# Reading the interface of a minibinder for a YbjN domain

The target was a YbjN domain-containing protein from Eubacteriales, possibly represented here by a single domain. Its site combined a helix near the N-terminus, part of a strand and a loop near residue positions late in the chain. The binder was a helical protein of 70 residues.

Target sequence: MDKDSLMYGMDVLDEINGALEPIGLTVRKLDAEETQGLPVGLIVPTGENPSFSVTCHVLPTHKDQVSTTFVQLFLPLTEPCPEKLEEMERFAKECNSRFLLGTLFVHQDCLSMKYVTALEPTIALEGAHFQAAVFAFLQQAEEIGKKAQALCRGEITLEQALGESAQ

Starting binder: MRYSEEELEDIARSIVRRAYVAGPEGKPASYYLEIALRILERNASRYTEEELEILKELASDILEAEEAAR

Here is the predicted structure of the unmutated complex.
Amino acid sequence: MDKDSLMYGMDVLDEINGALEPIGLTVRKLDAEETQGLPVGLIVPTGENPSFSVTCHVLPTHKDQVSTTFVQLFLPLTEPCPEKLEEMERFAKECNSRFLLGTLFVHQDCLSMKYVTALEPTIALEGAHFQAAVFAFLQQAEEIGKKAQALCRGEITLEQALGESAQ
Amino acid sequence: MRYSEEELEDIARSIVRRAYVAGPEGKPASYYLEIALRILERNASRYTEEELEILKELASDILEAEEAAR
């Protein structure tokens, strides 16, 4: 990633931080060295001991004279569950056909959720719309995460998890 | 709410970076200035009229200085 794109991505993370502060969230930017030159931050509850952390990756792209900036939110919902991979993949597939926002997938043996939105580089981030997306993402992550964790730990069956996963 | 001179400098540098990202590589400063002015126009509600005029001047100065450096 070139220097101007990296610095722009860091500016977008600052805009995201500003948009999320009114709802009690803060973006902690990661050092570019730790991210191999990528603009990444952690969305956390404001305070000393955050209870969760959402990875936020800003990806500026330029193709055929069209510039688009993608913002990705990523959150693992479970601990690693190698013995439940097939069930977690089946659960993700069924939930993805029902979700309005976000995508479930298995990553590093964890059931995880991501959300990607696109920004136009010449318009500053619209804070209220982004707040709504993050809020919806977190609500869905909490709701689905409880079922995913229970499935991973063998506390419920796949059928039980899917019986209440629509919405 | 008014930004300080230091804050306006930081904002102008951010606008210039955004102009570089929005446009193709290898263009003259005047090309990116046109993009920077469009960015300011599209985001004008974030600034007072006085701040907008300062930002336009700062963006122009930054672009000219960076072009002259090469």
């Amino acid at each position: 990633m070139d220097k101007d794109s990296l610095m722009y991505g860091m500016d977008v993370l600052d805009e995201i931080n500003g948009a999320l502060e009114p709802i009690g969230l803060t973006v902690r930017k990661l050092d570019a060295e730790e991210t191999q030159g990528l603009p990444v931050g952690l969305i956390v509850p404001t305070g000393e001991n955050p209870s969760f952390s959402v990875t936020c990756h800003v990806l500026p792209t330029h193709k055929d004279q069209v510039s688009t900036t993608f913002v990705q939110l990523f959150l693992p919902l479970t601990e690693p569950c190698p013995e439940k991979l097939e069930e977690m993949e089946r659960f993700a597939k069924e939930c993805n056909s029902r979700f309005l926002l976000g995508t479930l997938f298995v990553h590093q043996d964890c059931l995880s959720m991501k959300y990607v939105t696109a920004l136009e580089p010449t318009i500053a981030l619209e804070g209220a719309h982004f707040q709504a997306a993050v809020f919806a993402f977190l609500q869905q992550a909490e709701e689905i995460g409880k079922k995913a964790q229970a499935l991973c730990r063998g506390e419920i069956t796949l059928e039980q998890a899917l019986g209440e996963s629509a919405q | 709410m008014r930004y300080s001179e230091e804050e306006l400098e930081d904002i102008a540098r951010s606008i210039v970076r955004r102009a570089y990202v929005a446009g193709p590589e290898g263009k003259p400063a005047s090309y990116y200035l046109e993009i920077a002015l469009r960015i300011l126009e599209r985001n004008a509600s974030r600034y007072t009229e006085e701040e907008l005029e300062i930002l336009k001047e700062l963006a122009s100065d930054i672009l000219e200085a960076e072009e002259a450096a090469r």

All structures and binding outcomes below were computed, and none was measured.

At the start, the binder's first helix faced target Asp4, Met7, Tyr8, Asp11 and Glu15 and reached Ser67 and Pro121. Its second helix lay against the target loop from Glu120 to Leu125. Each variant was built on, and compared with, the best design so far, called the template. All mutations were in the binder.

## 1. Variant p.Arg13Tyr/p.Glu25Lys

This variant outperformed the starting design in silico and became the template. Binder Glu25, in the loop after the first helix, had sat near the like charge of target Asp2, whereas Lys25 formed a salt bridge with it. Turning repulsion into attraction was the likelier cause, since neither residue at position 13 made steady target contact.

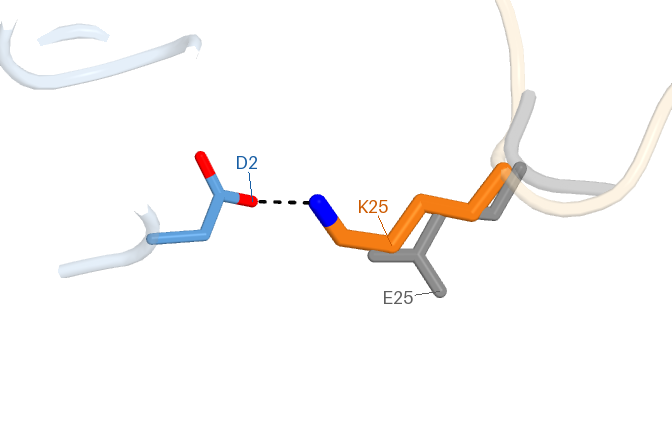
The p.Glu25Lys mutation by target Asp2, with the old side chain in gray, the new in orange and the target in blue. The close-ups each come from a single predicted structure, whose polar contacts are dashed; the text counts only contacts that most of the models share.

## 2. Variant p.Arg17Trp/p.Gly23Ser

By the model, this pair was far less likely to bind. In the template's first helix, Arg17 lay against target Met7 and paired with Asp11, while loop residue Gly23 grazed target His62 and Ser67. The variant could not be placed reliably. Tryptophan cannot form a salt bridge, and serine restricts a backbone more than glycine, so either may have contributed.

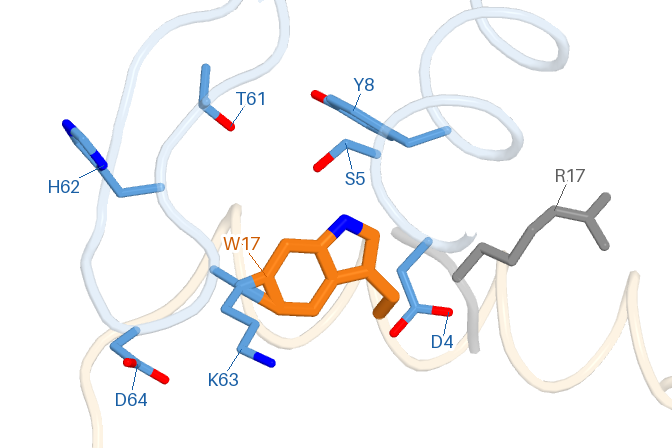
The p.Arg17Trp mutation with target residues including Asp4, Tyr8 and His62.

## 3. Variant p.Arg17Gln/p.Arg18Gln

The double glutamine was far inferior by the score, with no dependable binding geometry. Binder Arg18 had rested on target Tyr8, paired with Glu15 and hydrogen-bonded to the Pro121 backbone. Glutamine is polar but neutral, so removing both arginines probably left the acidic target helix without its main charge partners.

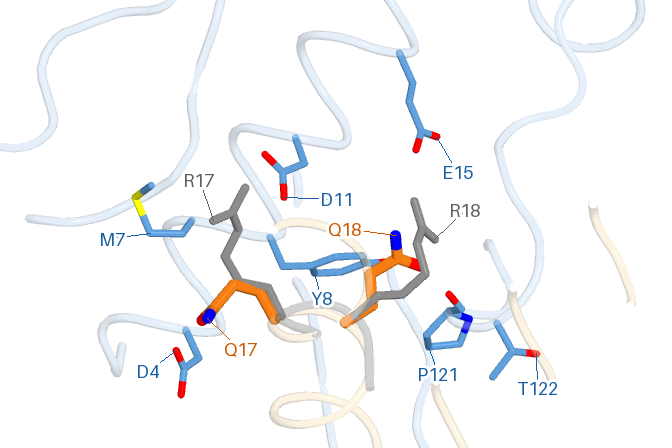
The p.Arg17Gln/p.Arg18Gln mutations, overlaid on the template's pose, with target Met7, Tyr8, Asp11 and Glu15.

## 4. Variant p.Ala22Glu/p.Lys25Tyr

These mutations underperformed badly in silico, leaving the binder's position uncertain. Ala22, at the end of the first helix, had bonded through its backbone to target Ser67. Glutamate may have been too large there, or repelled by target Glu120, while Tyr25 lacked the charge to pair with target Asp2.

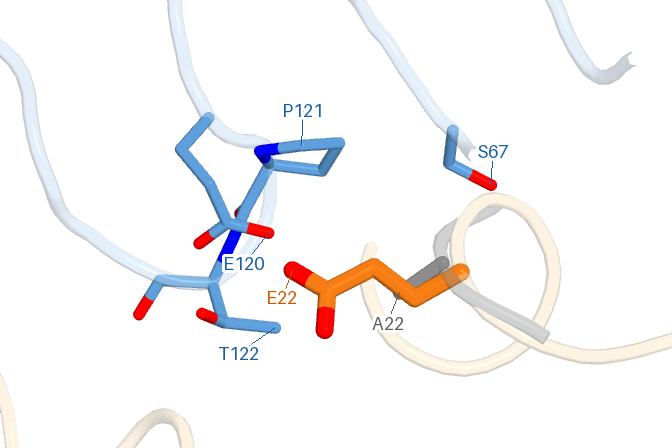
The p.Ala22Glu mutation, overlaid on the template's pose, with target Ser67, Glu120, Pro121 and Thr122.

## 5. Variant p.Lys25Arg/p.Arg42Ile

The score ranked this variant far inferior. Arg25 kept the salt bridge to target Asp2 and added a hydrogen bond to Ser5. In the second helix, however, Arg42 had paired with target Glu120, hydrogen-bonded to Thr122 and leaned on Ile123, and Ile42 only brushed the last two. Position 42 was therefore the stronger suspect.

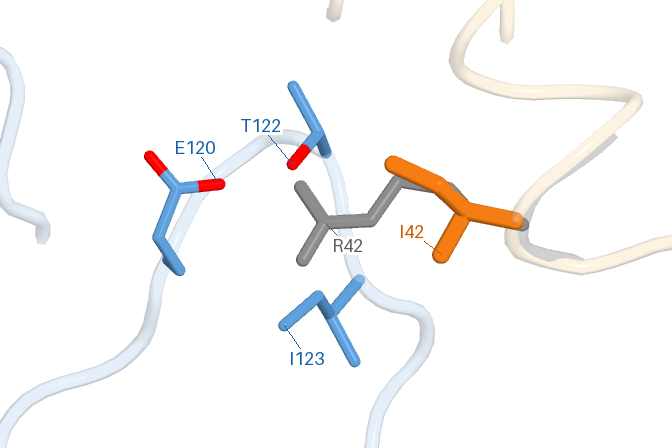
The p.Arg42Ile mutation with target Glu120, Thr122 and Ile123.

## 6. Variant p.Tyr20Glu/p.Pro24Asp/p.Asn43Glu

Binding became much less likely, by the model. Binder Tyr20 had rested against target Asp4, where Glu20 now placed a like charge. Glu43 touched target Ala124 but lost asparagine's hydrogen bonds to the Thr122 and Ala124 backbone, plausibly because a carboxylate cannot donate them. The bridge from binder Arg18 to target Glu15 also disappeared. New contacts, including a hydrogen bond from Asp24 to target His62, did not compensate.

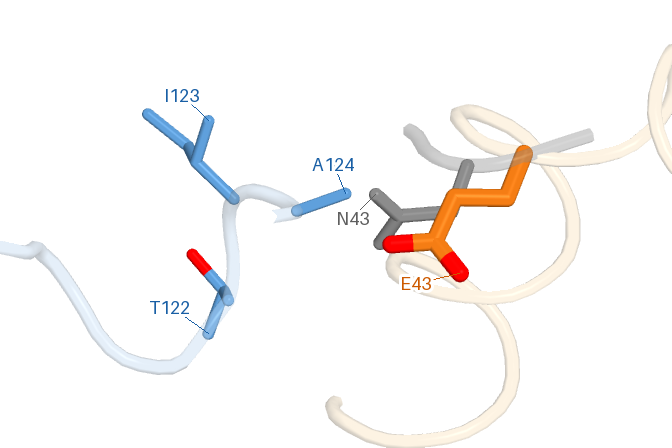
The p.Asn43Glu mutation with target Thr122, Ile123 and Ala124.

## 7. Variant p.Arg42Lys/p.Arg46Lys/p.Thr48Asp

This variant underperformed the template in silico. Lys42 preserved the bonds to target Glu120 and Thr122 but no longer lay on Ile123. Binder Arg46 had contacted target Ala124 and bonded to the Leu125 backbone, whereas Lys46 scarcely reached Ala124. Position 48 made no steady contact. Charge alone apparently could not replace arginine's reach and broad guanidinium group.

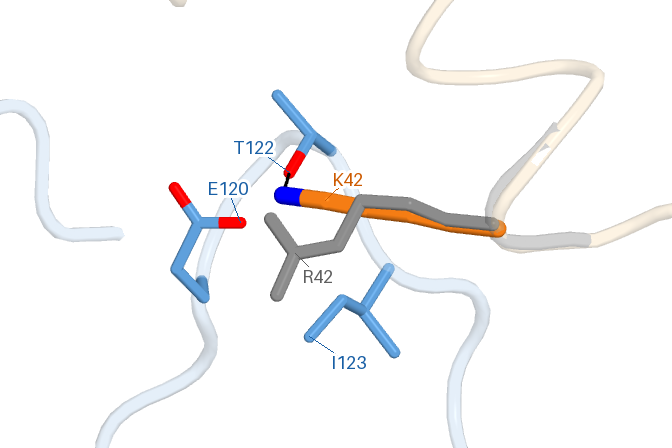
The p.Arg42Lys mutation with target Glu120, Thr122 and Ile123.

## 8. Variant p.Ser14Lys/p.Leu33Tyr/p.Leu52Ile

Superior by the score, this variant became the template. In the first helix, Ser14's hydrogen bond to target Asp11 gave way to packing by Lys14. No salt bridge appeared, although extra positive charge may have suited the acidic surface. Positions 33 and 52 had no lasting target contact, but binder Ala22 settled against target Pro121, and binder Pro24 against target His62. No single mutation could be credited.

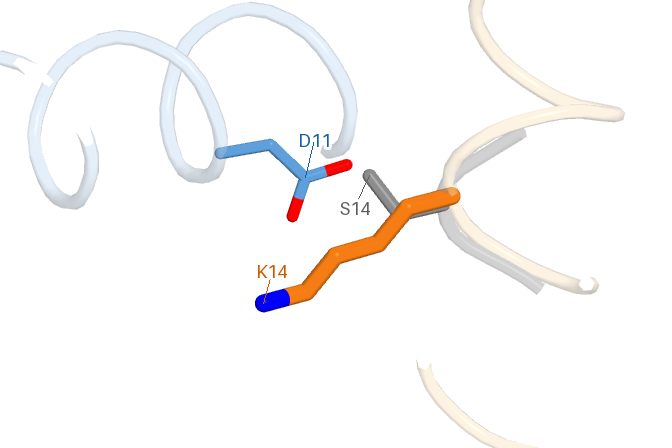
The p.Ser14Lys mutation with target Asp11.

## 9. Variant p.Arg17Tyr/p.Ile35His

The model judged this variant far less likely to bind and found no convincing placement. Ile35, in the second helix, had only skimmed target Thr122. The greater loss was probably Arg17's salt bridge to target Asp11, which tyrosine, like tryptophan and glutamine, could not supply.

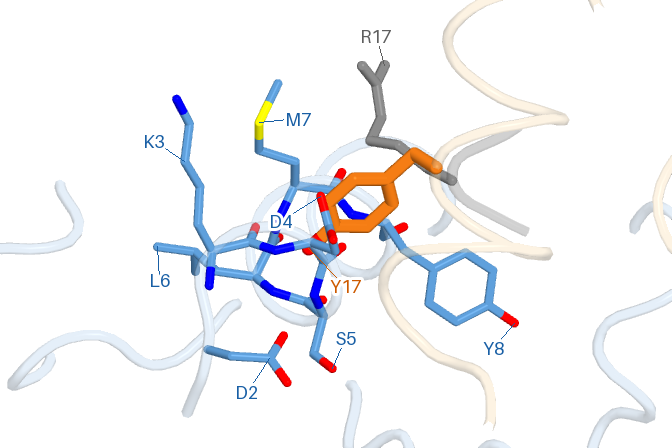
The p.Arg17Tyr mutation, overlaid on the template's pose, with target residues Asp2 to Tyr8.

## 10. Variant p.Lys14Tyr/p.Lys25Val/p.Ile35Val

In silico, the three mutations underperformed by a wide margin, and the complex was poorly defined. They removed the lysines facing target Asp11 and Asp2 and shortened a marginal contact with target Thr122. Losing two positive charges beside acidic residues was a reasonable explanation.

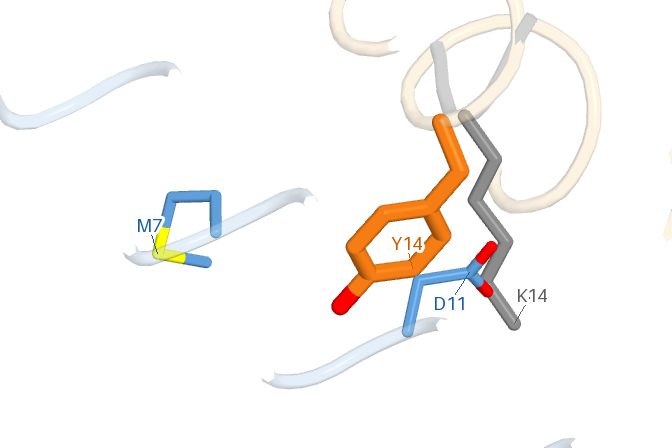
The p.Lys14Tyr mutation with target Met7 and Asp11.

## 11. Variant p.Arg18Lys/p.Pro24Asn/p.Arg42Phe

This combination was greatly inferior by the score. Lys18 retained target Tyr8 and Glu15 but lost the hydrogen bond to the Pro121 backbone. Phe42 merely rested on target Thr122, giving up both of arginine's polar interactions. These losses seemed to outweigh Asn24's hydrogen bond to target His62 and its contact with Gln65.

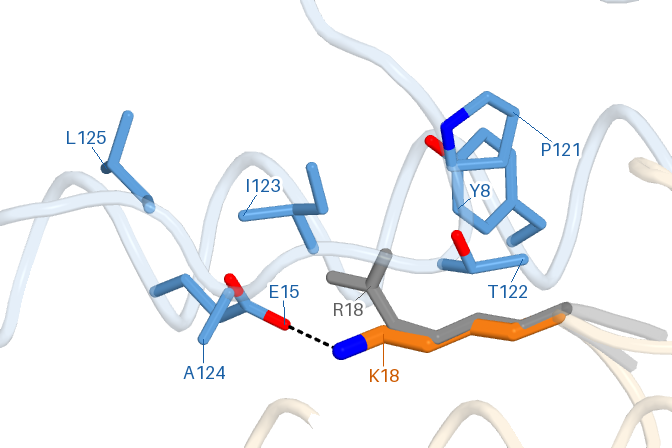
The p.Arg18Lys mutation with target Tyr8, Glu15 and Pro121 to Leu125.

## 12. Variant p.Lys14Tyr/p.Arg18Trp

With both aromatics, the binder was much less likely to bind, by the model, and had no trustworthy orientation. Two cations facing target Asp11 and Glu15 were gone. Tryptophan might pack against target Tyr8, but could hardly reproduce Arg18's link between Glu15 and the Pro121 backbone.

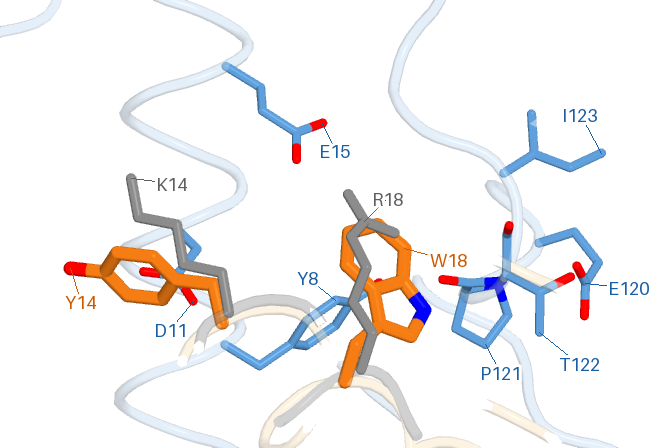
The p.Lys14Tyr/p.Arg18Trp mutations, overlaid on the template's pose, with target Tyr8, Asp11, Glu15 and Pro121.

## 13. Variant p.Pro24Ala/p.Ile39Val

The pair outperformed the template in silico and was carried forward. Val39, in the second helix, sat against target Thr122 as isoleucine had, while Ala24 largely withdrew from target His62. Nearby, binder Gly23 gained a backbone hydrogen bond to target His62, Val21 contacted target Pro121, and Arg18 bonded to the target's Ile123 backbone. Binder Ala22 lost its bond to target Ser67. The smaller side chains, or the release of proline's constraint, may have let the binder settle more favorably.

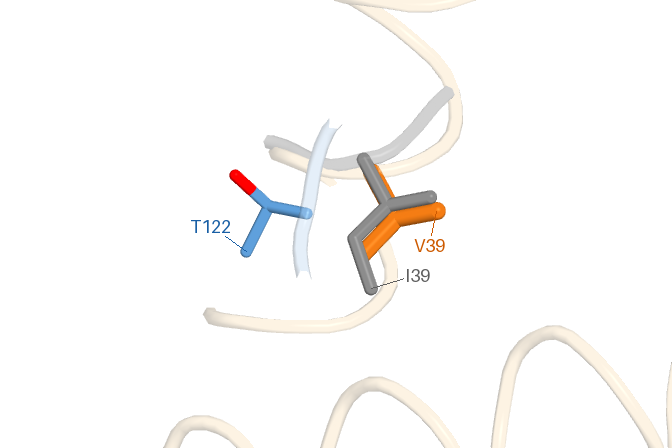
The p.Ile39Val mutation with target Thr122.

## 14. Variant p.Arg18Val/p.Arg38Ala

By the score, this variant was far inferior, and its docking was unresolved. Arg38, in the second helix, had made only glancing contact with target Thr122. Arg18 had joined target Tyr8 and Glu15 to the Pro121 and Ile123 backbone, so its replacement by short, nonpolar valine probably mattered more.

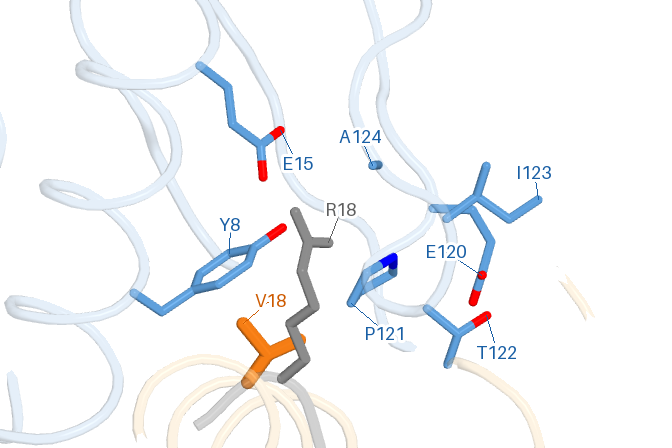
The p.Arg18Val mutation, overlaid on the template's pose, with target Tyr8, Glu15, Pro121 and Ile123.

## 15. Variant p.Lys14Ser/p.Tyr20Arg/p.Glu49Pro

The model rated this variant less likely to bind. Ser14 restored the original hydrogen bond to target Asp11, and Arg20 lay against target Asp4, as tyrosine had, without forming a salt bridge. Position 49 made no steady contact, though proline might have disturbed the third helix. The contacts did not clearly explain the decline.

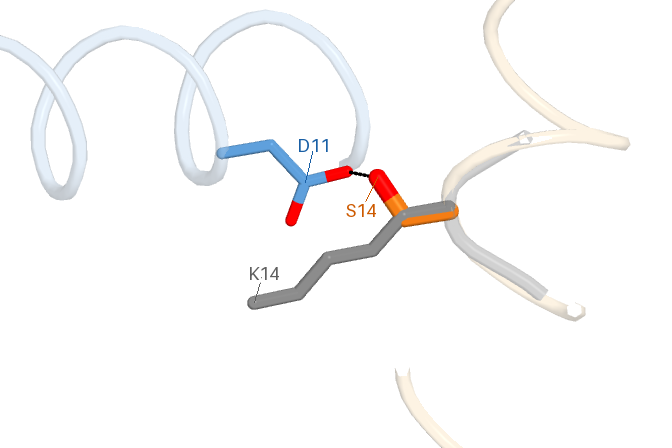
The p.Lys14Ser mutation with target Asp11.

## 16. Variant p.Gly23Ser/p.Arg42Asn

This variant underperformed severely in silico and gave no credible arrangement. Neutral, short asparagine could not maintain Arg42's salt bridge to target Glu120. Serine may also have altered the turn in which Gly23's backbone bonded to target His62.

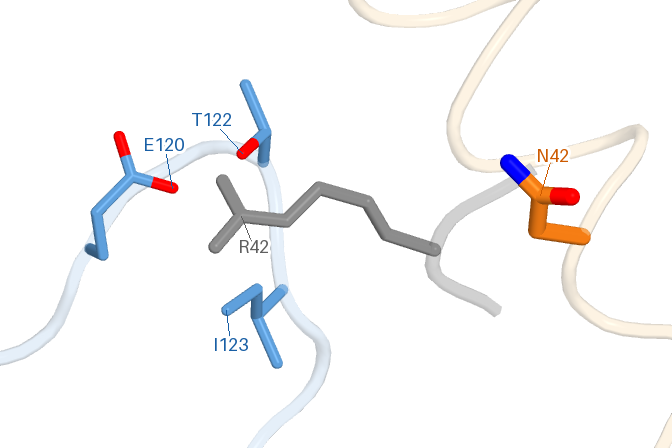
The p.Arg42Asn mutation, overlaid on the template's pose, with target Glu120, Thr122 and Ile123.

## 17. Variant p.Ala22Ser/p.Val39Ile

These small mutations proved inferior by the score. Ala22 had only lightly touched the target, whereas Ser22 bonded through its backbone to target Ser67. Ile39 contacted target Thr122 as valine had, but binder Val21 lost target Pro121. Together with variant 13, this hinted that packing on Pro121 mattered more than the bond at position 22.

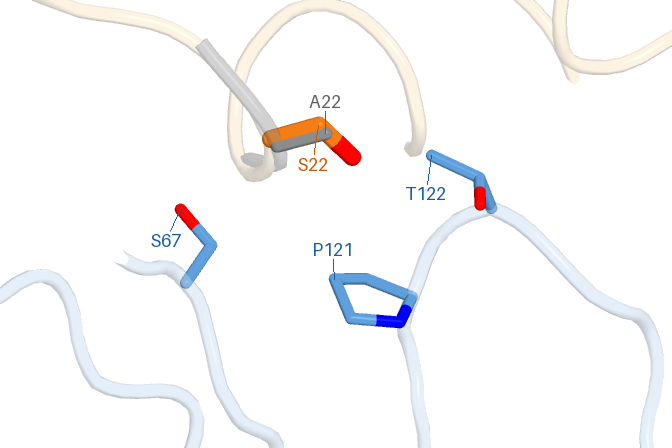
The p.Ala22Ser mutation with target Ser67, Pro121 and Thr122.

## 18. Variant p.Tyr20Asn/p.Ala22Leu

By the model, binding was far less likely. Asn20 almost lost target Asp4, while Leu22 pressed against target Pro121 and Thr122. Binder Val21 traded target Ser67 and Pro121 for Asp4 and Val66, and binder Arg18 lost the target's Ile123 backbone. Leucine's bulk may have displaced the helix, at a cost that a new salt bridge from binder Lys14 to target Asp14 did not repay.

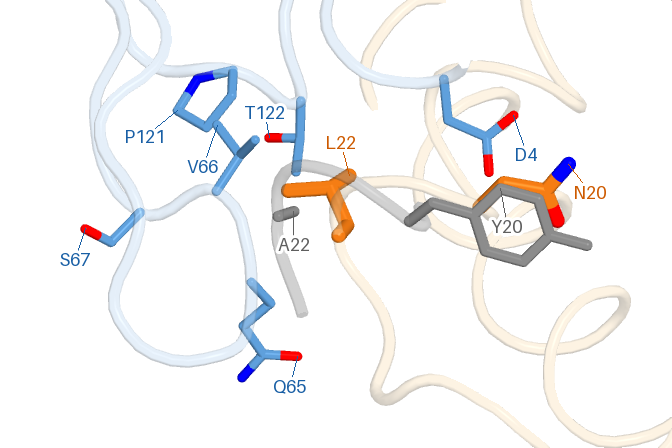
The p.Tyr20Asn/p.Ala22Leu mutations with target Asp4, Val66, Ser67, Pro121 and Thr122.

## 19. Variant p.Arg17Gln/p.Arg18Leu/p.Ala24Thr

The triple mutant underperformed heavily in silico, with no reliable fit to the target. Ala24 had hardly contacted target His62. The likelier cause was the removal of both arginines, which had rested on target Tyr8 and paired with Asp11 and Glu15.

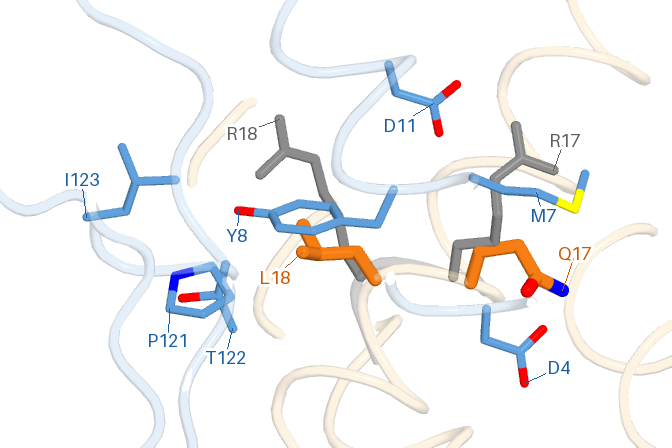
The p.Arg17Gln/p.Arg18Leu mutations, overlaid on the template's pose, with target Met7, Tyr8, Asp11 and Pro121.

## The resulting design

Variant 13 was the best overall, incorporating the mutations of variants 1 and 8. It was far superior to the starting design by the score, and its interface was predicted with confidence.

Final binder: MRYSEEELEDIAYKIVRRAYVAGAKGKPASYYYEIALRVLERNASRYTEEEIEILKELASDILEAEEAAR

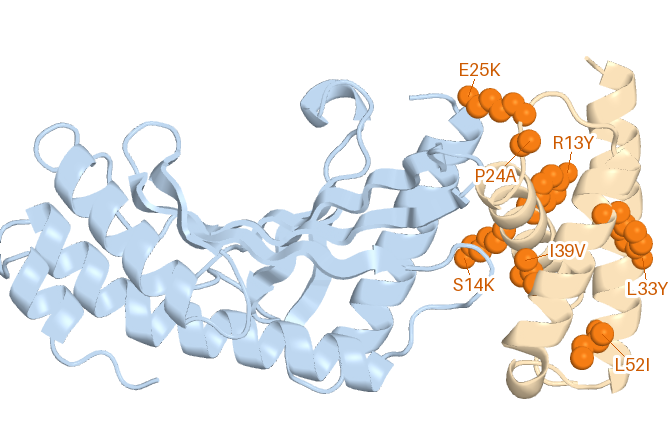
The final complex, with the target in pale blue, the binder in pale orange and side chains differing from the start as orange spheres.

## What the predictions favored

The predictions favored well-placed positive charges: binder Arg17 for target Asp11, Arg18 for Glu15, Arg42 for Glu120 and Lys25 for Asp2, with Lys14 also beside Asp11. Arginine appeared especially suitable at 18 and 42, where it combined a salt bridge with hydrogen bonding and packing. Binder Asn43 supplied an amide for the target loop's backbone, and Arg46 reached target Ala124.

Between these anchors, the preferred binder had Tyr20 against target Asp4, Val21 against Tyr8 and Pro121 with its backbone bonded to Ser67, and Val39 against Thr122. Small residues, Ala22, Gly23 and Ala24, formed the turn near target His62.

The predictions argued against neutral replacements for the salt-bridging residues, acids at binder positions 20, 25 or 43, and larger side chains at 22 or 23. Because every variant combined mutations, these position-by-position preferences remained inferences.